The target is the DNA repair protein RecO from Mycoplasmatota.

Target sequence: MDSYEGIIIKQISYKESSKIIYLYTSSGLISLLVHGAKKLSSPYLRLTENLNLIKVFATGKGLKTLTDGEVLNDYTAIKSDLDKVAYVSHLVELIMTYSESEYDHQKLYDFVLKILDKISESKSYIRYIYMFEIKYLYMLGIAPNFKRCVVCNKTDSLRFSIKSGGYCCSEHYPENEKTYSENSILTLSKLYYHDMNQPLDITIDQATGIEIRNLLDEYYLYHLSFQSKSRKVLSGLLGY

Starting minibinder sequence: DEDDEEKKLIRELRDLVEELKELRKKAPKSKFYKDRRSEISNKLFSVLNSLNSVDDKEEIKKIEKEQ

This is the structural model for those sequences.
């Protein structure tokens, strides 16, 4: 009998009354079969809700079956706030999409737990949404260069370029690429370098937040061909 | 049809979001509003997860081979 601890980031219906849950753990993504989980009388109904952090036992060979467990954190503060759910759904979509990547799963798992706690606690939680997205690019090996020109390493007259993957000097800046405000790039850089063991002392005004949102969407689109299905649906429902 | 099911789910969520907006106007601090908000947020999360569903069919095929 094996023990697992992780966050439920996806589930699918299986047969008439069962489901398969996808648990993101410190060792990566695993899947567990949960017999009868969709029945209203099931002891697993509340245990296996989306986004729950759970500790469970499972048995069997191949696809293991969940036998018992407990909820360590149900993230009620996120689940009871439609805007927080919308943003967190996007983060979960990223984790699921790139779950087989070669990055350090222990490091990402620990980071995800800290980020979810900060999103739960904070009124200005959008900072942690953007922080996850920019730091996740590091985990994927495509983080922007925020220090110097990506081509020649000069440090003067820098402008941020999505196509080039970071700052470019005036000589190497791609023609006809849109520019972003200095405040947006500096804010994003601060989020990228932020040590999670320290307080975050950043304020993001609305104009800066909109520009960072657009920048992150375009960066993911250009470098990964990623377009969030969660965000597409949410813009139609919530004006997001 | 998957397109029709998706449209139905999105329409249902739109109606629920409008219900929550009205409840928030009337009694934003009530237990009923907060409980309903949590219920609808869980539904939204589940619907958004299911809309990534092309992989679900492939995952089920893999699982059935292993069974």
């Amino acid at each position: 009998m094996d023990s697992y601890e992780g966050i439920i980031i996806k589930q699918i219906s299986y047969k008439e009354s069962s489901k398969i849950i996808y648990l993101y753990t410190s060792s990566g993504l695993i899947s567990l079969l949960v017999h009868g989980a969709k029945k209203l009388s099931s002891p697993y109904l509340r245990l296996t809700e989306n986004l729950n952090l759970i500790k469970v036992f499972a048995t069997g060979k191949g696809l293991k079956t969940l036998t018992d467990g407990e909820v360590l954190n149900d993230y009620t503060a996120i689940k009871s706030d439609l805007d927080k759910v919308a943003y967190v759904s996007h983060l979960v979509e990223l984790i699921m999409t790139y779950s087989e990547s070669e990055y350090d799963h222990q490091k990402l798992y620990d980071f995800v737990l800290k980020i979810l706690d900060k999103i739960s606690e904070s009124k200005s939680y959008i900072r942690y949404i953007y922080m996850f997205e920019i730091k996740y690019l590091y985990m994927l090996g495509i983080a922007p260069n925020f220090k110097r020109c990506v081509v020649c390493n000069k440090t003067d007259s820098l402008r941020f370029s999505i196509k080039s993957g970071g700052y470019c000097c005036s000589e190497h800046y791609p023609e006809n690429e849109k520019t972003y405000s200095e405040n947006s790039i500096l804010t994003l850089s601060k989020l990228y370098y932020h040590d999670m063991n320290q307080p975050l002392d950043i304020t993001i005004d609305q104009a800066t937040g909109i520009e960072i949102r657009n920048l992150l969407d375009e960066y993911y689109l250009y470098h990964l061909s990623f377009q969030s299905k969660s965000r597409k649906v949410l813009s139609g429902l919530l004006g997001y | 049809d998957e397109d029709d099911e998706e449209k139905k789910l999105i329409r249902e969520l739109r109606d629920l979001v409008e219900e929550l907006k009205e409840l928030r106007k009337k009694a934003p601090k009530s237990k009923f509003y907060k409980d309903r908000r949590s219920e609808i947020s869980n539904k939204l999360f589940s619907v958004l997860n299911s809309l990534n569903s092309v992989d679900d069919k492939e995952e089920i095929k893999k699982i059935e081979k292993e069974q």

All structures, and the effects of every sequence change, are computed predictions rather than measurements.

## Mutant 1: position 56

D56->L is likely a setback, and the baseline stands. In the binder's C-terminal loop, D56 forms a salt bridge with target K10 and rests against target I12. Leucine cannot pair with the lysine, which may explain why the mutant has no reliably modelled binding mode.

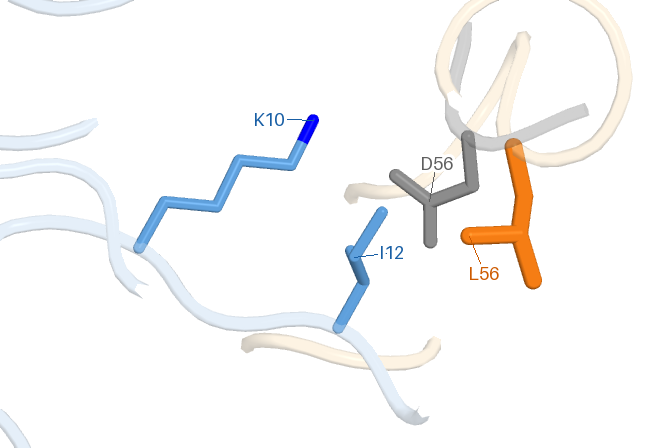
D56->L beside target K10 and I12, with the old side chain in gray, the new in orange and target residues in blue. In every panel, a dashed line is a polar contact in that particular model; the text counts only contacts that most of the models share.

## Mutant 2: positions 10, 20 and 45

When I10->L/L20->M/F45->Y enters the binder, predicted affinity roughly holds, and the baseline stays. The binder shifts on the target. In helix 1, L10 meets target V233 where isoleucine only grazed L237, and M20 retains target L82. In helix 2, Y45 keeps the phenylalanine's contacts with target N50, L51 and V85 and adds S89, without evident benefit.

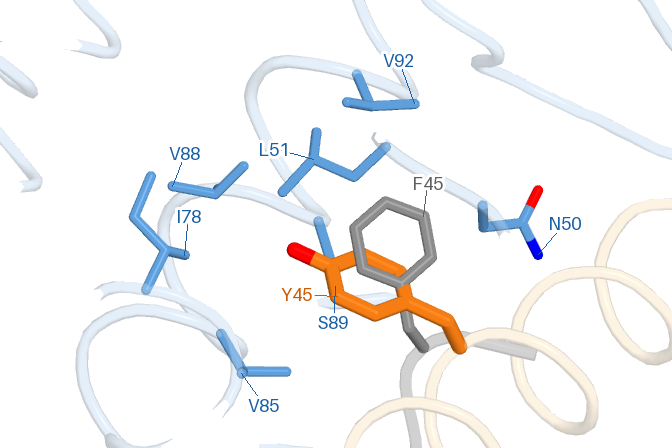
F45->Y among target N50, L51, V85 and S89.

## Mutant 3: positions 41, 63 and 64

The predicted affinity conferred by S41->N/I63->V/E64->N about equals that of the baseline, which is retained. N41, in helix 2, lies against target K79, which serine only brushed. In the loop, V63 keeps target I20 and L63 and adds Y14, to which N64 hydrogen-bonds. The contacts do not explain why these additions bring no gain.

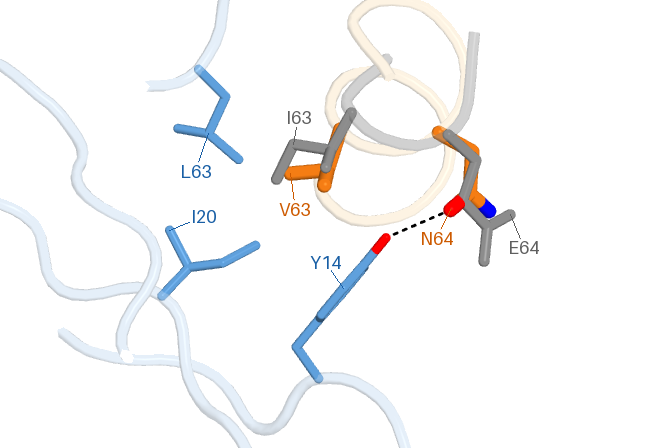
I63->V/E64->N near target Y14, I20 and L63.

## Mutant 4: positions 13, 45 and 67

After L13->R/F45->Y/Q67->K, predicted affinity is greatly reduced, and the changes are dropped. No dependable complex emerges. Since mutant 2 tolerates Y45 and the terminal Q67 hardly meets the target, suspicion falls on R13, which puts a charge where helix 1 leans on hydrophobic target L237. That change is not tested alone.

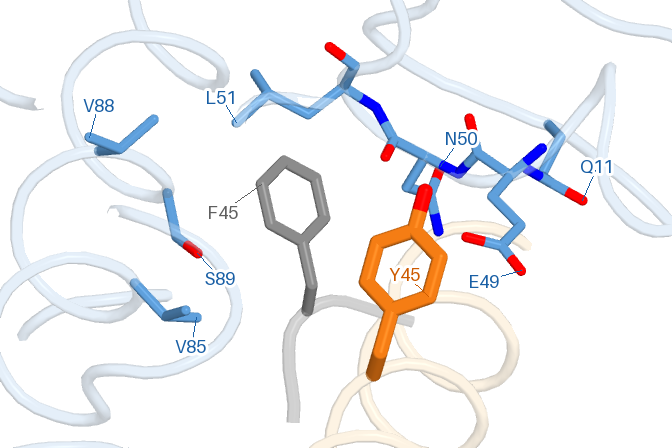
F45->Y near target N50, L51 and V85, with the mutant laid onto the baseline's pose.

## Mutant 5: positions 37, 41 and 44

R37->K/S41->D/L44->R is flagged for a steep fall in predicted affinity and is discarded. Its placement on the target is uncertain. In the baseline's helix 2, R37 hydrogen-bonds to the backbone of target S80, S41 lies near target D81, and L44 covers target V85. An acid beside D81 and a charge against V85 are both plausible liabilities, but their effects cannot be separated.

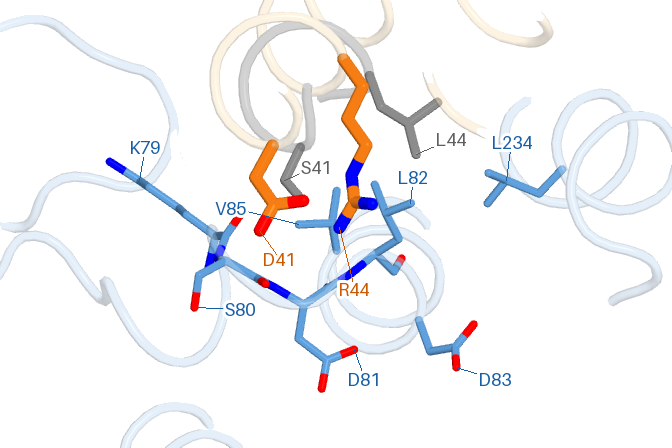
S41->D/L44->R near target D81, L82 and V85, with the mutant laid onto the baseline's pose.

## Mutant 6: positions 45, 48 and 49

The binder bearing F45->L/L48->I/N49->Q is predicted to bind about as well as the baseline, which remains in place. Along helix 2, L45 preserves contact with target N50, L51 and V85, suggesting that a ring is dispensable. I48 keeps target S89 and L234 while exchanging V233 for S230, and Q49 settles against target N50.

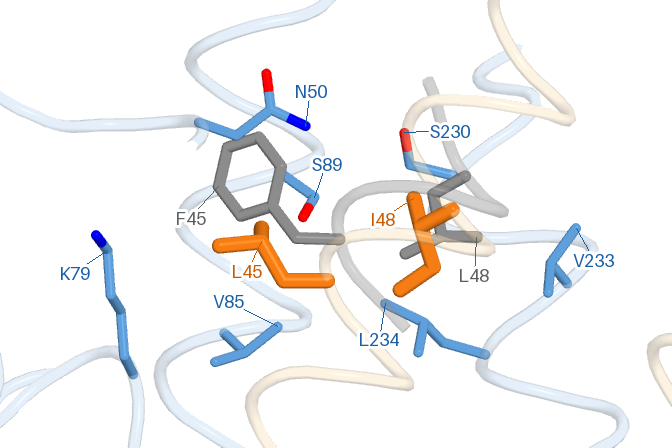
F45->L/L48->I among target N50, V85, S89, S230 and L234.

## Mutant 7: position 44

L44->M is likely a wash and is not adopted. The side chain moves from target V85 to nearby L82, exchanging one hydrophobic partner for another. This helix 2 site apparently accepts either nonpolar residue.

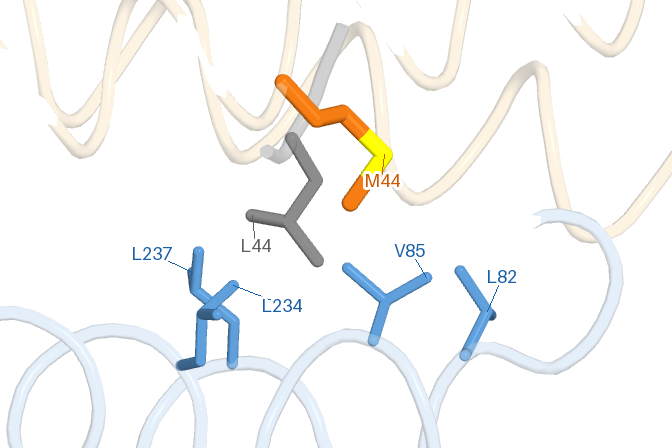
L44->M beside target L82 and V85.

## Mutant 8: positions 42, 49 and 50

With N42->A/N49->A/S50->R in helix 2, predicted affinity rises, and this mutant becomes the baseline. The alanines, like the asparagines before them, only graze the target, near K79 and N50 respectively, and position 50 has no stable partner before or after. New contacts appear elsewhere: binder F45 with target V88, S53 with target K10, and E64 with target Y14. Small, helix-favoring alanines may let the helix seat better, though no single change can be credited.

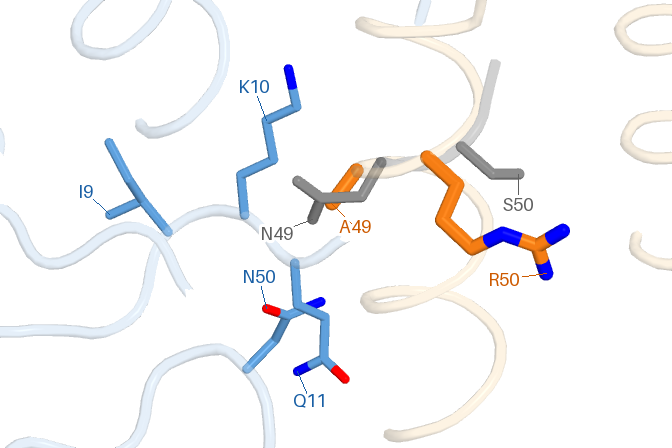
N49->A/S50->R near target I9, K10, Q11 and N50.

## Mutant 9: position 59

The predicted affinity conferred by E59->R trails that of the baseline, so glutamate stays. In the loop, E59 forms a salt bridge with target K10 and a hydrogen bond with target Y22. Arginine loses both and brings a positive charge close to K10, making repulsion a likely cause.

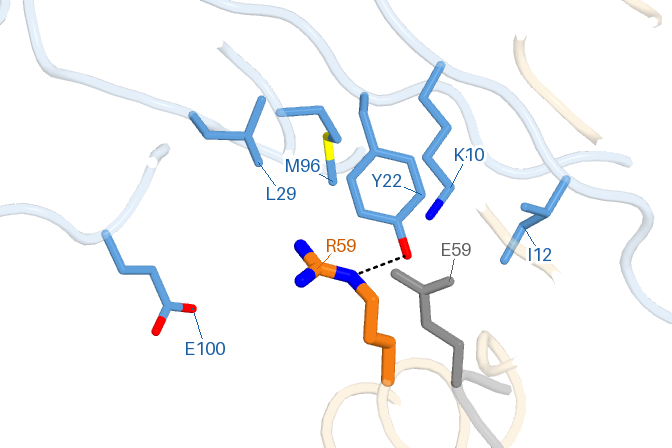
E59->R near target K10 and Y22.

## Mutant 10: positions 45 and 64

Predicted affinity improves after F45->M/E64->R, and both changes carry forward. M45 keeps only target L51 and V85 from the phenylalanine's broader footprint, and R64 gives up target Y14. Elsewhere, binder V17, K34 and S38 pick up target L237, S80 and K79 respectively, while other contacts lapse. Flexible methionine may let the helices settle differently, but the contacts offer no clear explanation.

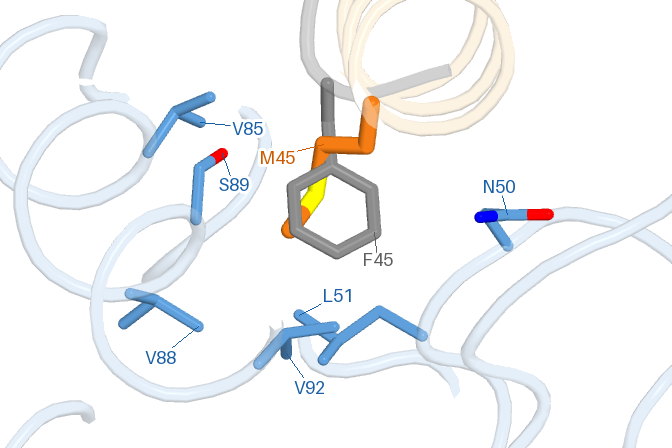
F45->M among target N50, L51, V85 and V88.

## Mutant 11: positions 42 and 48

A42->G/L48->I registers a large drop in predicted affinity, leaving the baseline unchanged. A42 now sits against target E49 and K79, which glycine scarcely reaches, while I48 keeps target L234. The binder shifts, and its R37 loses the hydrogen bond to target S80. Because mutant 6 tolerates I48, albeit in another background, helix-destabilizing glycine is the likelier cause.

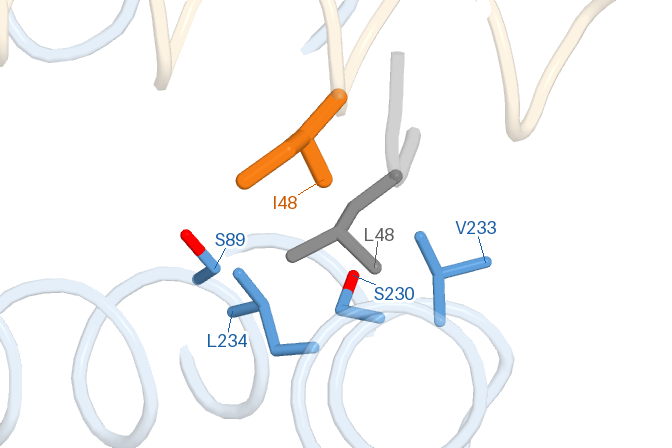
L48->I near target S89, S230, V233 and L234.

## Mutant 12: positions 13, 42 and 46

The binder bearing L13->M/A42->L/S46->E is expected to bind less well than the baseline and is set aside. M13 engages target V233 and L237 more closely. L42 gains a backbone hydrogen bond with target K79 but loses E49, and E46 abandons the serine's contacts with target Q11 and N50. Binder R37 again loses its bond to target S80. Larger side chains at 42 and 46 may prevent helix 2 from seating closely.

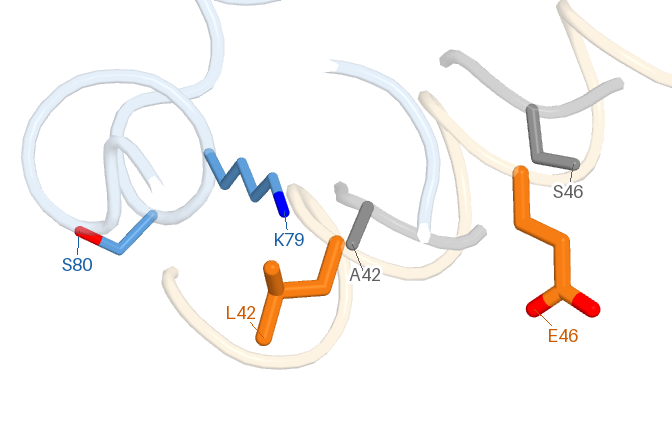
A42->L/S46->E with target K79 and S80, the old binder laid onto the new pose.

## Mutant 13: position 37

R37->F is likely an improvement and becomes the baseline. In helix 2, the arginine's hydrogen bond to the backbone of target S80 gives way to a ring lying against that residue, and binder M45 reaches target V88. Nonpolar coverage seems to be worth more here than the hydrogen bond.

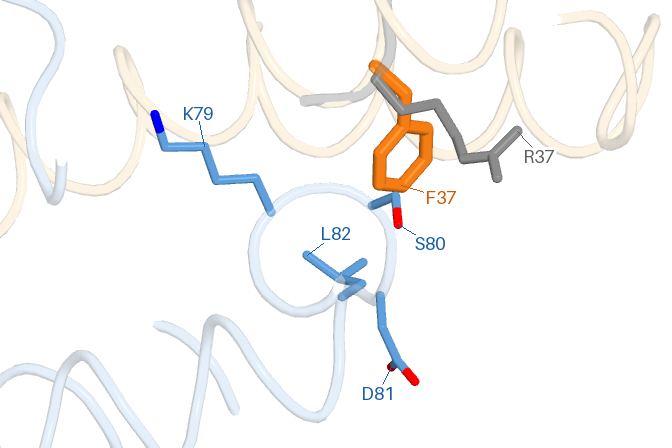
R37->F beside target K79, S80, D81 and L82.

## Mutant 14: position 63

When I63->L is introduced, predicted affinity is essentially unchanged, and isoleucine is kept. Both isomers contact target I20 and L63 from the binder's loop. Together with the valine of mutant 3, this suggests that the exact aliphatic shape matters little.

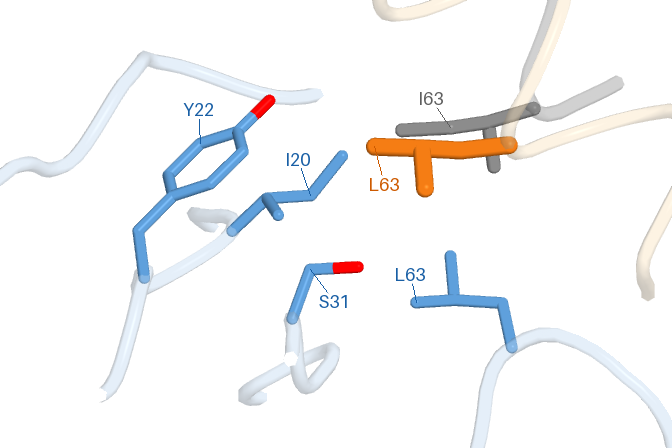
I63->L beside target I20 and L63.

## Mutant 15: position 48

The predicted affinity conferred by L48->F falls far below that of the baseline, so leucine remains. The ring retains target S230 and L234 and adds S89 and V233. Wider contact need not mean a better fit: this site between target helices accepts isoleucine in mutant 6 but may be too tight for a rigid ring.

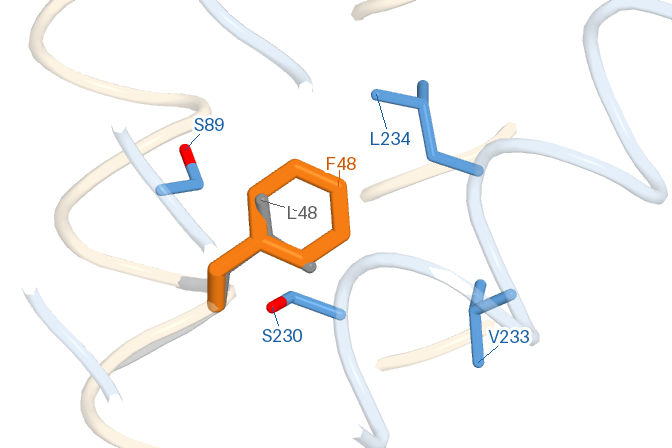
L48->F among target S89, S230, V233 and L234.

## Mutant 16: position 24

Predicted affinity is about the same after R24->G, which is not carried forward. R24, in helix 1, touches target L82, whereas glycine has no lasting partner. That contact appears to contribute little.

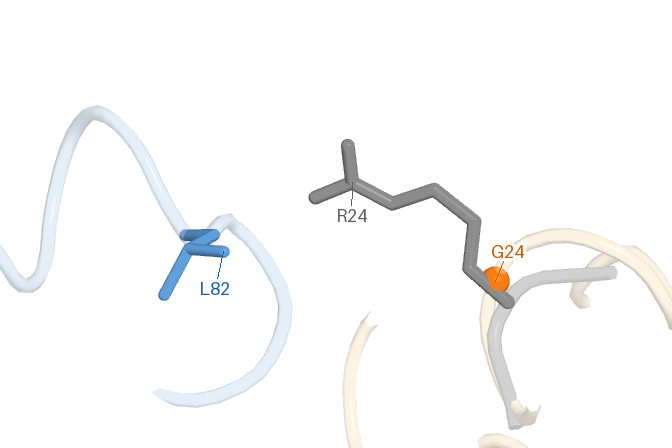
R24->G near target L82.

## Mutant 17: positions 21, 46 and 59

K21->L/S46->A/E59->P registers a rise in predicted affinity and is adopted. In helix 1, L21 replaces a hydrogen bond to the backbone of target L237 with hydrophobic contact to L238. A46 keeps target N50 and adds Q11, while P59 gives up target Y22. The pose shifts: binder D56 leaves target K10 and I12, and binder I63 and R64 reach target L224 and H223. Proline may redirect the loop while leucine anchors helix 1, but neither effect is isolated.

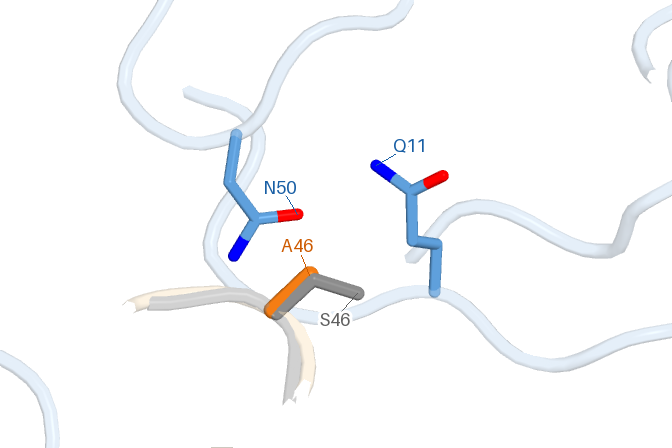
S46->A beside target Q11 and N50.

## The final design

Mutant 17 is the best design overall, with a confidently modelled interface and predicted binding far better than at the start. It combines the changes of mutants 8, 10, 13 and 17.

Final sequence: DEDDEEKKLIRELRDLVEELLELRKKAPKSKFYKDRFSEISAKLMAVLARLNSVDDKEPIKKIRKEQ

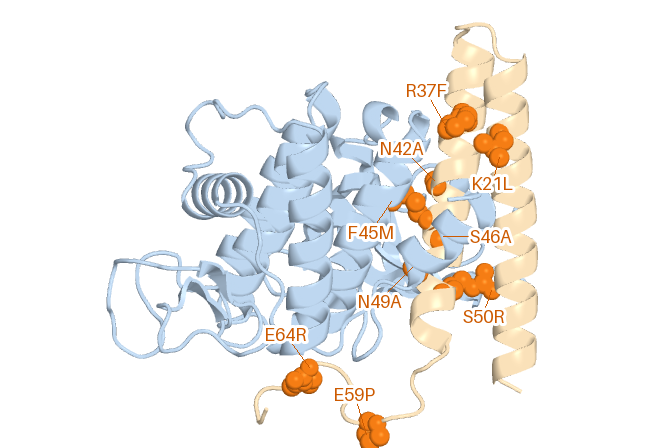
The final complex, with the target in pale blue, the binder in pale orange and side chains that differ from the start as orange spheres.

The predictions favor nonpolar coverage of the target's helices. Binder V17 and L21 cover target L237 and L238, M45 meets target L51, V85 and V88, and L44, L48 and L51 cover target L234 and V233. Moderately sized hydrophobic side chains suit these positions, while an aromatic ring suits position 37, against target S80. Alanine is favored at 42, 46 and 49, where helix 2 passes close to target K79, N50 and K10, although the evidence comes from combined changes.

Polar contacts complete the modelled interface: binder S41 bonds to the backbone of target K79, N52 to target S230 and S53 to target K10, while D55 pairs with target K229. In the loop, I63 and R64 hold target Y222 to L224.

The predictions argue most directly against phenylalanine at 48, arginine at 59 and, while the loop lies beside target K10, leucine at 56. Less certainly, they disfavor charges at 13, 41 and 44, glycine or leucine at 42, and glutamate at 46.